# Antibody Fv variants against a Corynebacterium DUF3887 protein

Target, a DUF3887 domain-containing protein from Corynebacterium: MTATKTTHIAELGEKFLRHIINGEEAETVSMISPKLRKALPWSTIYSVWEDVLTETGAFESFDDTQVTSLGGTRTKEPTSQKLLSKILGTSLVITTLKHEAGEWMARVAFDRHENVIGLLILPVDATEFPF

Starting Fv: VH: QVQLQQSGPGLVKPSGTLSLTCAVSGASSEDAAARSWVRQSPGRGLEWIGGIIPNLGITYSPSLKSRVTMSVDQPKNQFSLHLTSVTAADTAVYYCARGEEGLDYWGQGTLVTVSS VL: DIQLTQSPSSLSVSVGDRVTITCRASQALSKNLAWYQQKPGKAPKLLLYAVDNLESGVPSRFSGSGSGTDFTLTISSLQPEDFATYYCQHGALTRFFGGGTKVEIK

Folding the sequences together gives this model.
Amino acid sequence: MTATKTTHIAELGEKFLRHIINGEEAETVSMISPKLRKALPWSTIYSVWEDVLTETGAFESFDDTQVTSLGGTRTKEPTSQKLLSKILGTSLVITTLKHEAGEWMARVAFDRHENVIGLLILPVDATEFPF
Amino acid sequence: QVQLQQSGPGLVKPSGTLSLTCAVSGASSEDAAARSWVRQSPGRGLEWIGGIIPNLGITYSPSLKSRVTMSVDQPKNQFSLHLTSVTAADTAVYYCARGEEGLDYWGQGTLVTVSS
Amino acid sequence: DIQLTQSPSSLSVSVGDRVTITCRASQALSKNLAWYQQKPGKAPKLLLYAVDNLESGVPSRFSGSGSGTDFTLTISSLQPEDFATYYCQHGALTRFFGGGTKVEIK
């Protein structure tokens, strides 16, 4: 992956998260793969975001945004070969969400068409996650 | 119609591991419904243990998180609870539950007794 | 940590009475608030979600209101089948239950 493509994907990851942060439903949904809209409906995404705000206060900034291959992390997670074969050409954006009273790790997975196929919002100390 | 069927042993020895499984029928394994475990000690209120929203997050009760794990088996449409190092204080009815807008489907409940 | 305090913890009422149960939060909450009914020996049943939305099959005598730190479940005219314990619950991922309110026959 070239430095220009890595920078572009990182910007897409932060853009997606910023649409959620700003409550922009149409913009958020437009970035999600049509295949995943049942698994990532706006109502669920926004409900989780409201919980993040309730627990840790207002969003302040992204920190340490990185791009990697899906499944290229130091995870010890399930060895499903079917999942890995379907994620060929995917990118994973990992960033820290800094809030008034805490931090979260956000992970945004993109397919080869630059559509979102996964979103995780986790405590920063989480050690178990699917991607 | 969605149904949740619980399975797992109702008796666990102190310091052992409580393990329960919830099988879901009549609903997609790929939807955004939260999969949750909730317990209720005899004569007491409801206590949330943990929850998974596939593709969005996993959280556990702060008081239990050092001893609890949950997992999802999407092909089987099942989710499981493991609670380690149990004591008599973990004796309760354990419910699995599921929903996108509140927990609208519940399992039948499993009384788990921690006793020698 | 979010804490939910229900009031009253129990009440004795008659069929036909208007019943009001409150759920008070230790900090301002989002609209991710639900109410459940539980009868002895049975799993809880969802009544309301997102503060004021009635779950399918739940009678219209049940209603919800509130915002911020104060939320209310109202039963406009209590029926014999409504004697039960009621719980509020906040959150969509991390969930917090109130301590419950037992509604008993007078």

All structures and binding outcomes came from prediction rather than measurement. Numbering runs sequentially along each chain.

The starting Fv lay across the target's helices and an adjoining strand. Heavy-chain Ala32, Ile53 and Leu56 gathered around target Thr44, and Leu56 paired its backbone with target Leu119 and Ile121. The light chain met the helical stretch from target Ser47 to Thr54, with several hydrogen bonds to Asp51. Each mutant was compared with its parent, the best design up to that point.

## The loops around the site

Heavy-chain I58T/T59A changed an isoleucine that brushed target Leu122, Pro123 and Glu128, and a threonine with no steady contact. The predicted interface was about as good as the parent's, so the parent stayed. Neither new residue engaged the target, and light-chain Leu93 lost its contacts with target Val48 and Asp51, apparently at little cost.

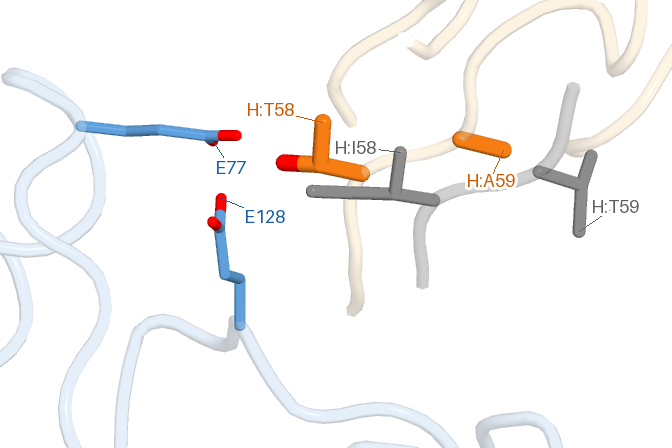
Heavy-chain I58T/T59A with target Glu77 and Glu128, showing old side chains in gray, new ones in orange and target residues in blue. The close-ups each come from a single predicted structure, whose polar contacts are dashed; the description keeps to bonds found in a majority of the models.

Heavy-chain A32G and light-chain A92R replaced alanines resting on target Ala39, Pro41 and Thr44, and on Ser47, respectively. The mutant was predicted to bind about as strongly as the parent and was not kept. Arg92 hydrogen-bonded to target Thr44 and Ser47, while Gly32 gave up most of its packing, so gain and loss may have cancelled.

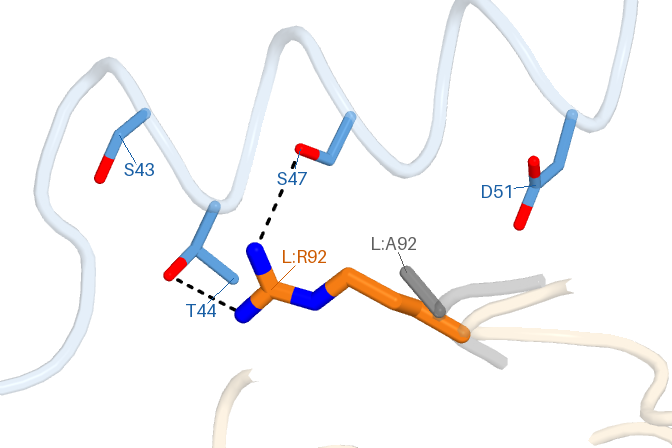
Light-chain A92R with target Ser43, Thr44, Ser47 and Asp51.

Heavy-chain A32K altered the same alanine, alongside light-chain T94N at a threonine grazing target Asp51 and Glu55. The pair appeared to leave predicted affinity far lower. No reliable pose emerged, though a long, charged lysine might fit poorly where a methyl group had nestled.

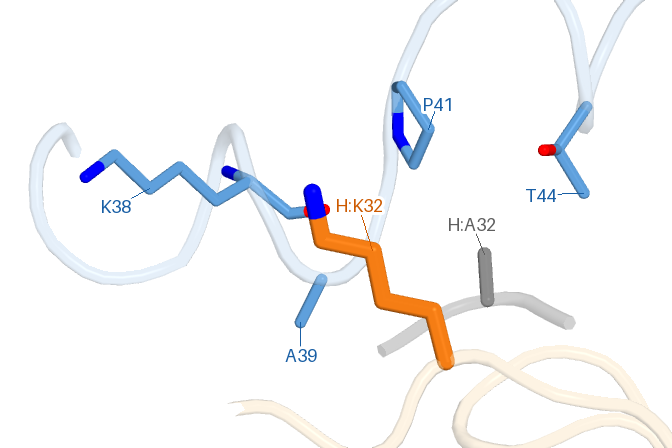
Heavy-chain A32K with target Lys38, Ala39, Pro41 and Thr44.

Heavy-chain N55S came with light-chain L29H. Asn55 had skimmed a hydrophobic target patch including Leu36, Leu40 and Leu119, and Leu29 had just reached target Thr54. Predicted affinity fell steeply from the parent's. The model could not place this mutant confidently, leaving the cause unclear.

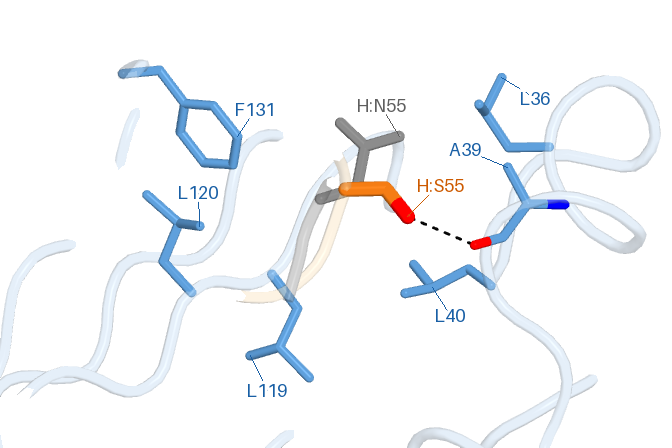
Heavy-chain N55S with target Leu36, Ala39, Leu40, Leu119, Leu120 and Phe131.

Light-chain L29K changed that leucine again, with heavy-chain S28H at a serine lacking steady contact. The predicted interface was worse than the parent's. Lys29 packed against target Leu53, and His28 stayed unengaged. Position 29 usually anchors CDR-L1 with a buried hydrophobic side chain, which might explain why both polar replacements fared badly.

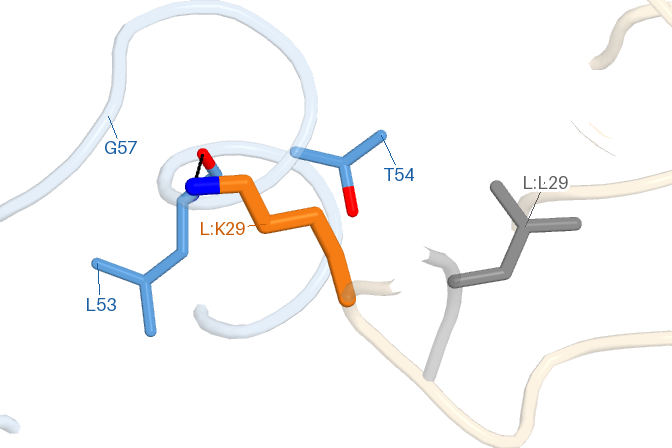
Light-chain L29K with target Leu53, Thr54 and Gly57, the old binder overlaid on the new pose.

Light-chain A28W/T94Y put aromatic rings in place of small residues that grazed target Thr54 and Asp51/Glu55, respectively. The mutant was predicted to bind far less strongly than the parent. It had no dependable pose, and crowding by either ring was only a possible explanation.

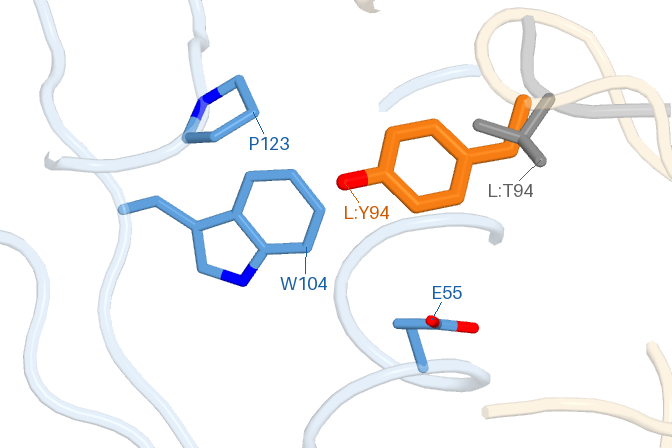
Light-chain T94Y with target Glu55, Trp104 and Pro123.

## CDR-H2 and the target strand

Heavy-chain S28G/Y60H replaced the unengaged serine and a tyrosine that lightly touched target Glu128. This seemed to leave predicted affinity about where it was, and the parent stayed. Neither new residue made steady contact, suggesting that both positions were peripheral.

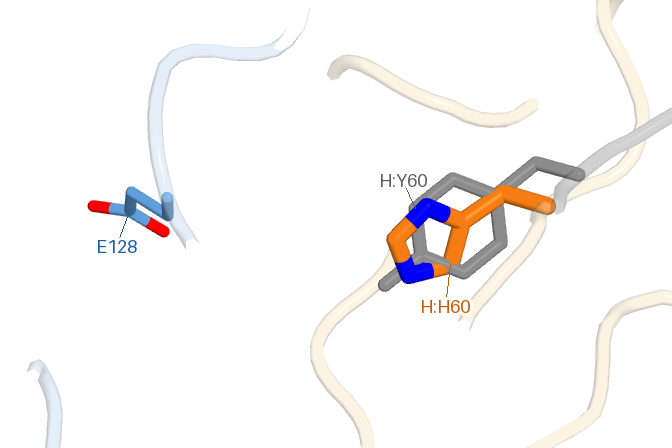
Heavy-chain Y60H with target Glu128.

Heavy-chain G57A/Y60F changed that tyrosine and a glycine lying loosely along target Leu120 to Leu122. Predicted affinity increased, and this mutant became the parent. Ala57 still only brushed the strand, Phe60 had no steady contact, and light-chain Leu93 shifted its packing from target Val48 to Asp51. These contacts did not explain the gain, although alanine may have stiffened the loop.

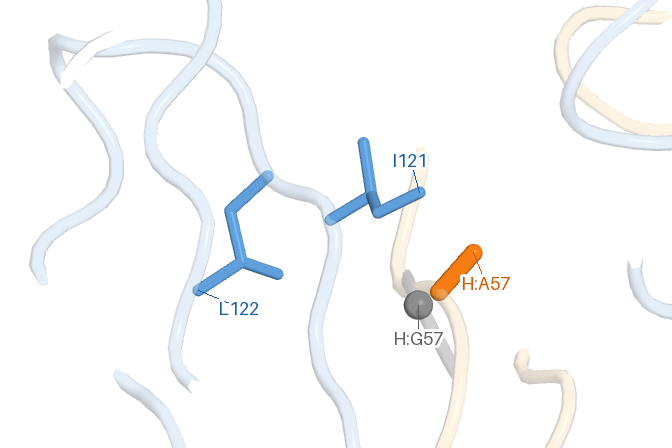
Heavy-chain G57A with target Ile121 and Leu122.

Heavy-chain L56F/E100P replaced the leucine seated among target Leu40, Thr44, Val48 and Leu119, and a CDR-H3 glutamate with no steady contact. The predicted interface was far worse than the parent's. Phe56 kept the packing and backbone bonds and added target Ile45, while light-chain Leu93 lost its packing on target Asp51. Little in that accounted for so large a drop; the ring may have fitted awkwardly, or proline may have distorted CDR-H3.

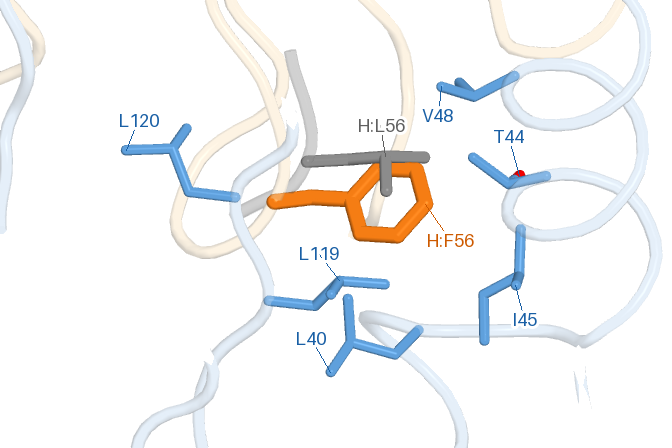
Heavy-chain L56F with target Leu40, Thr44, Ile45, Val48, Leu119 and Leu120.

## The acidic helix and the hydrophobic patch

Light-chain S30N/A92P changed two residues hydrogen-bonded to target Asp51, with Ala92 bonding through its backbone and also resting on Ser47. The mutant was predicted to bind more strongly and became the parent. Asn30 bonded to target Asp51, Thr54 and the Glu50 backbone, and light-chain Asn32 gained a bond to Glu50. Pro92, lacking a backbone NH, lost its bond but packed on target Ser47 and Val48. The longer amide at 30 plausibly bridged more of the helix than serine could.

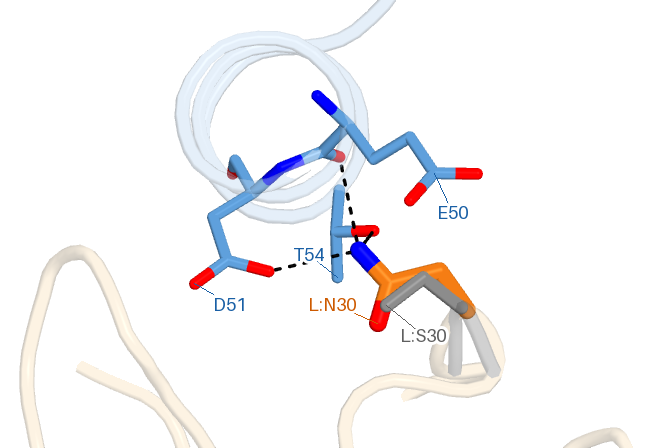
Light-chain S30N with target Glu50, Asp51 and Thr54.

Light-chain N30S reverted that bridging asparagine, while heavy-chain N55L replaced the one skimming the hydrophobic patch. Together they appeared to lower predicted affinity. Leu55 packed on target Leu36, Leu40 and Leu84 and made a backbone bond with Leu119, but Ser30 only leaned on Glu50. The lost hydrogen bonds probably outweighed the added packing.

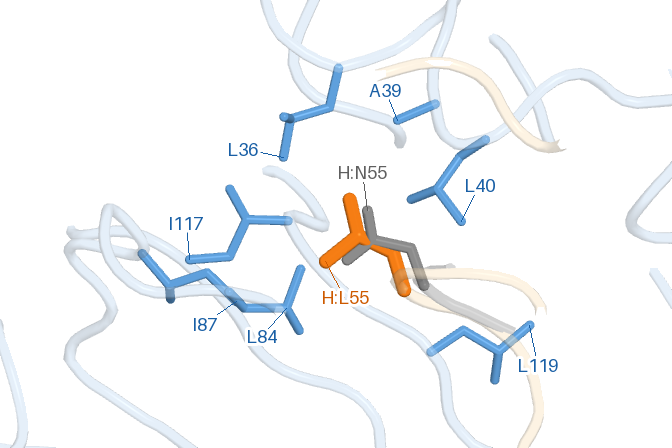
Heavy-chain N55L with target Leu36, Ala39, Leu40, Leu84, Ile87, Ile117 and Leu119.

Heavy-chain N55F changed the same patch-facing asparagine, and light-chain P92A removed the proline lying on target Ser47 and Val48. Predicted affinity was roughly maintained, and the parent stayed. Phe55 packed on target Leu36, Ala39 and Leu84 and bonded to the Leu119 backbone. Ala92 regained its bond to target Asp51, while light-chain Asn32 lost its bond to Glu50. Proline thus seemed dispensable, unless Phe55 had compensated.

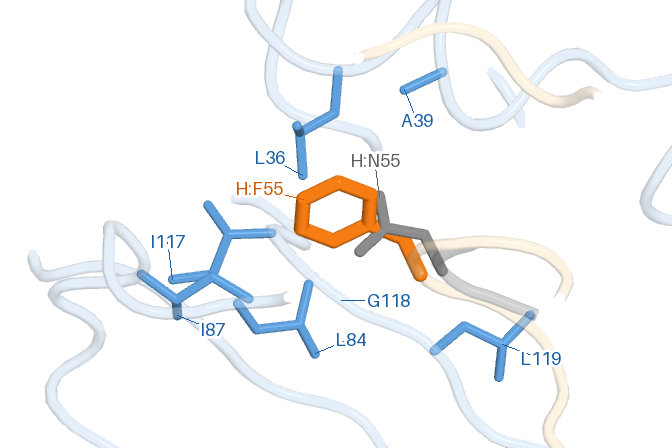
Heavy-chain N55F with target Leu36, Ala39, Leu84, Ile87, Ile117, Gly118 and Leu119.

Light-chain N30Y/T94N replaced the bridging asparagine and a threonine by then hydrogen-bonded to target Glu55. The predicted interface was worse than the parent's. Asn94 kept its bond, but Tyr30 only packed on target Glu50, and light-chain Gln27 and Asn32 lost bonds to Thr54 and Glu50. Light-chain Asp1 also came near target Glu55, a like charge. The thinned polar network was again a likely cause.

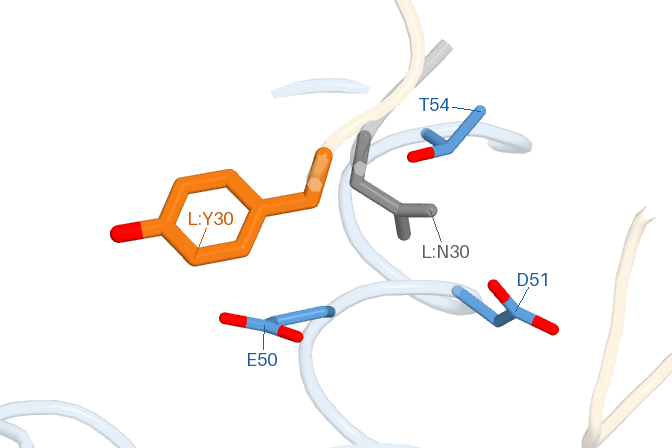
Light-chain N30Y with target Glu50, Asp51 and Thr54.

Heavy-chain N55T, at the hydrophobic patch, came with light-chain Q27G, which removed a side chain bonded to the target Thr54 backbone. The mutant was predicted to bind far less strongly than the parent. No trustworthy pose was found; the missing glutamine or a more flexible CDR-L1 may have contributed.

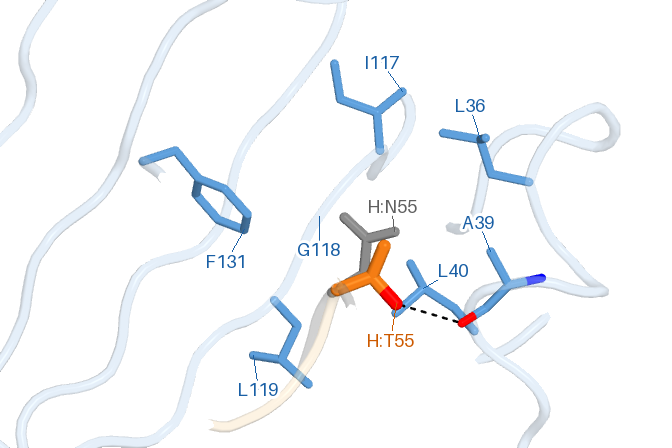
Heavy-chain N55T with target Leu36, Ala39, Leu40, Ile117, Gly118, Leu119 and Phe131.

Heavy-chain N55A/I58P changed the patch-facing asparagine and an isoleucine that in this parent packed on target Leu122 and Phe129. The pair appeared to leave predicted affinity much lower. Its placement was uncertain, but proline could have disrupted the loop's pairing with the target strand.

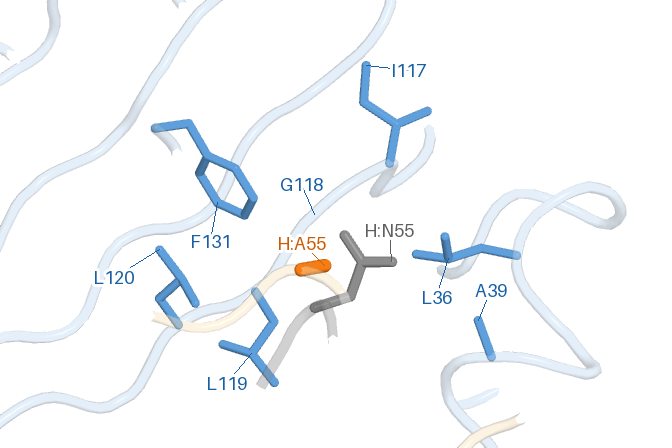
Heavy-chain N55A overlaid on the parent's pose, with target Leu36, Ala39, Ile117 to Leu120 and Phe131.

## The whole interface

The best design carried heavy-chain G57A/Y60F and light-chain S30N/A92P. It was predicted to bind far better than the start, with moderate confidence in the modelled interface.

Final Fv: VH: QVQLQQSGPGLVKPSGTLSLTCAVSGASSEDAAARSWVRQSPGRGLEWIGGIIPNLAITFSPSLKSRVTMSVDQPKNQFSLHLTSVTAADTAVYYCARGEEGLDYWGQGTLVTVSS VL: DIQLTQSPSSLSVSVGDRVTITCRASQALNKNLAWYQQKPGKAPKLLLYAVDNLESGVPSRFSGSGSGTDFTLTISSLQPEDFATYYCQHGPLTRFFGGGTKVEIK

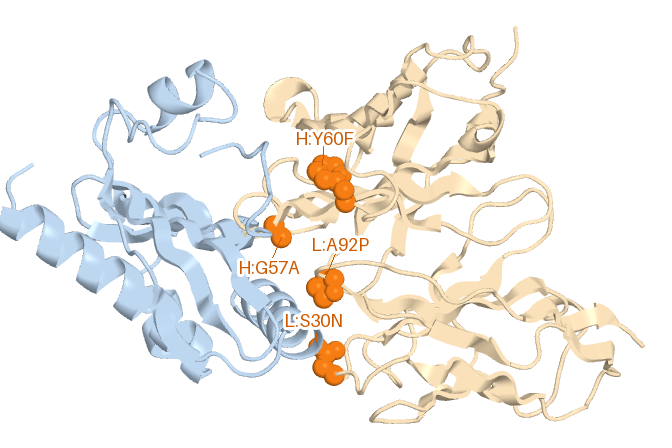
The final complex, with the target pale blue, the binder pale orange and side chains differing from the start as orange spheres.

Because substitutions came in pairs, none was tested alone. Against the acidic helix, the predictions favored hydrogen-bonding side chains: light-chain Gln27, Asn30, Asn32 and Thr94 covered target Ser47 to Glu55, and both mutants that gave up Asn30 fared worse. Beside them, light-chain Pro92 and Leu93 supplied nonpolar packing, though position 92 seemed tolerant.

On the heavy chain, the predictions favored a small residue at 32, Leu56 tucked between helix and strand with its backbone paired, and the Ala57/Phe60 combination. Ile58 added packing, and Lys65 formed a salt bridge with target Asp125. Asparagine or a large hydrophobic residue suited position 55, whereas serine, threonine and alanine appeared only in mutants without a reliable pose.

With the same caution about pairing, the predictions argued against lysine at heavy-chain 32, proline at heavy-chain 58, heavy-chain L56F/E100P, polar residues at light-chain 29, glycine at light-chain 27, bulky rings at light-chain 28 and 94, and asparagine at light-chain 94.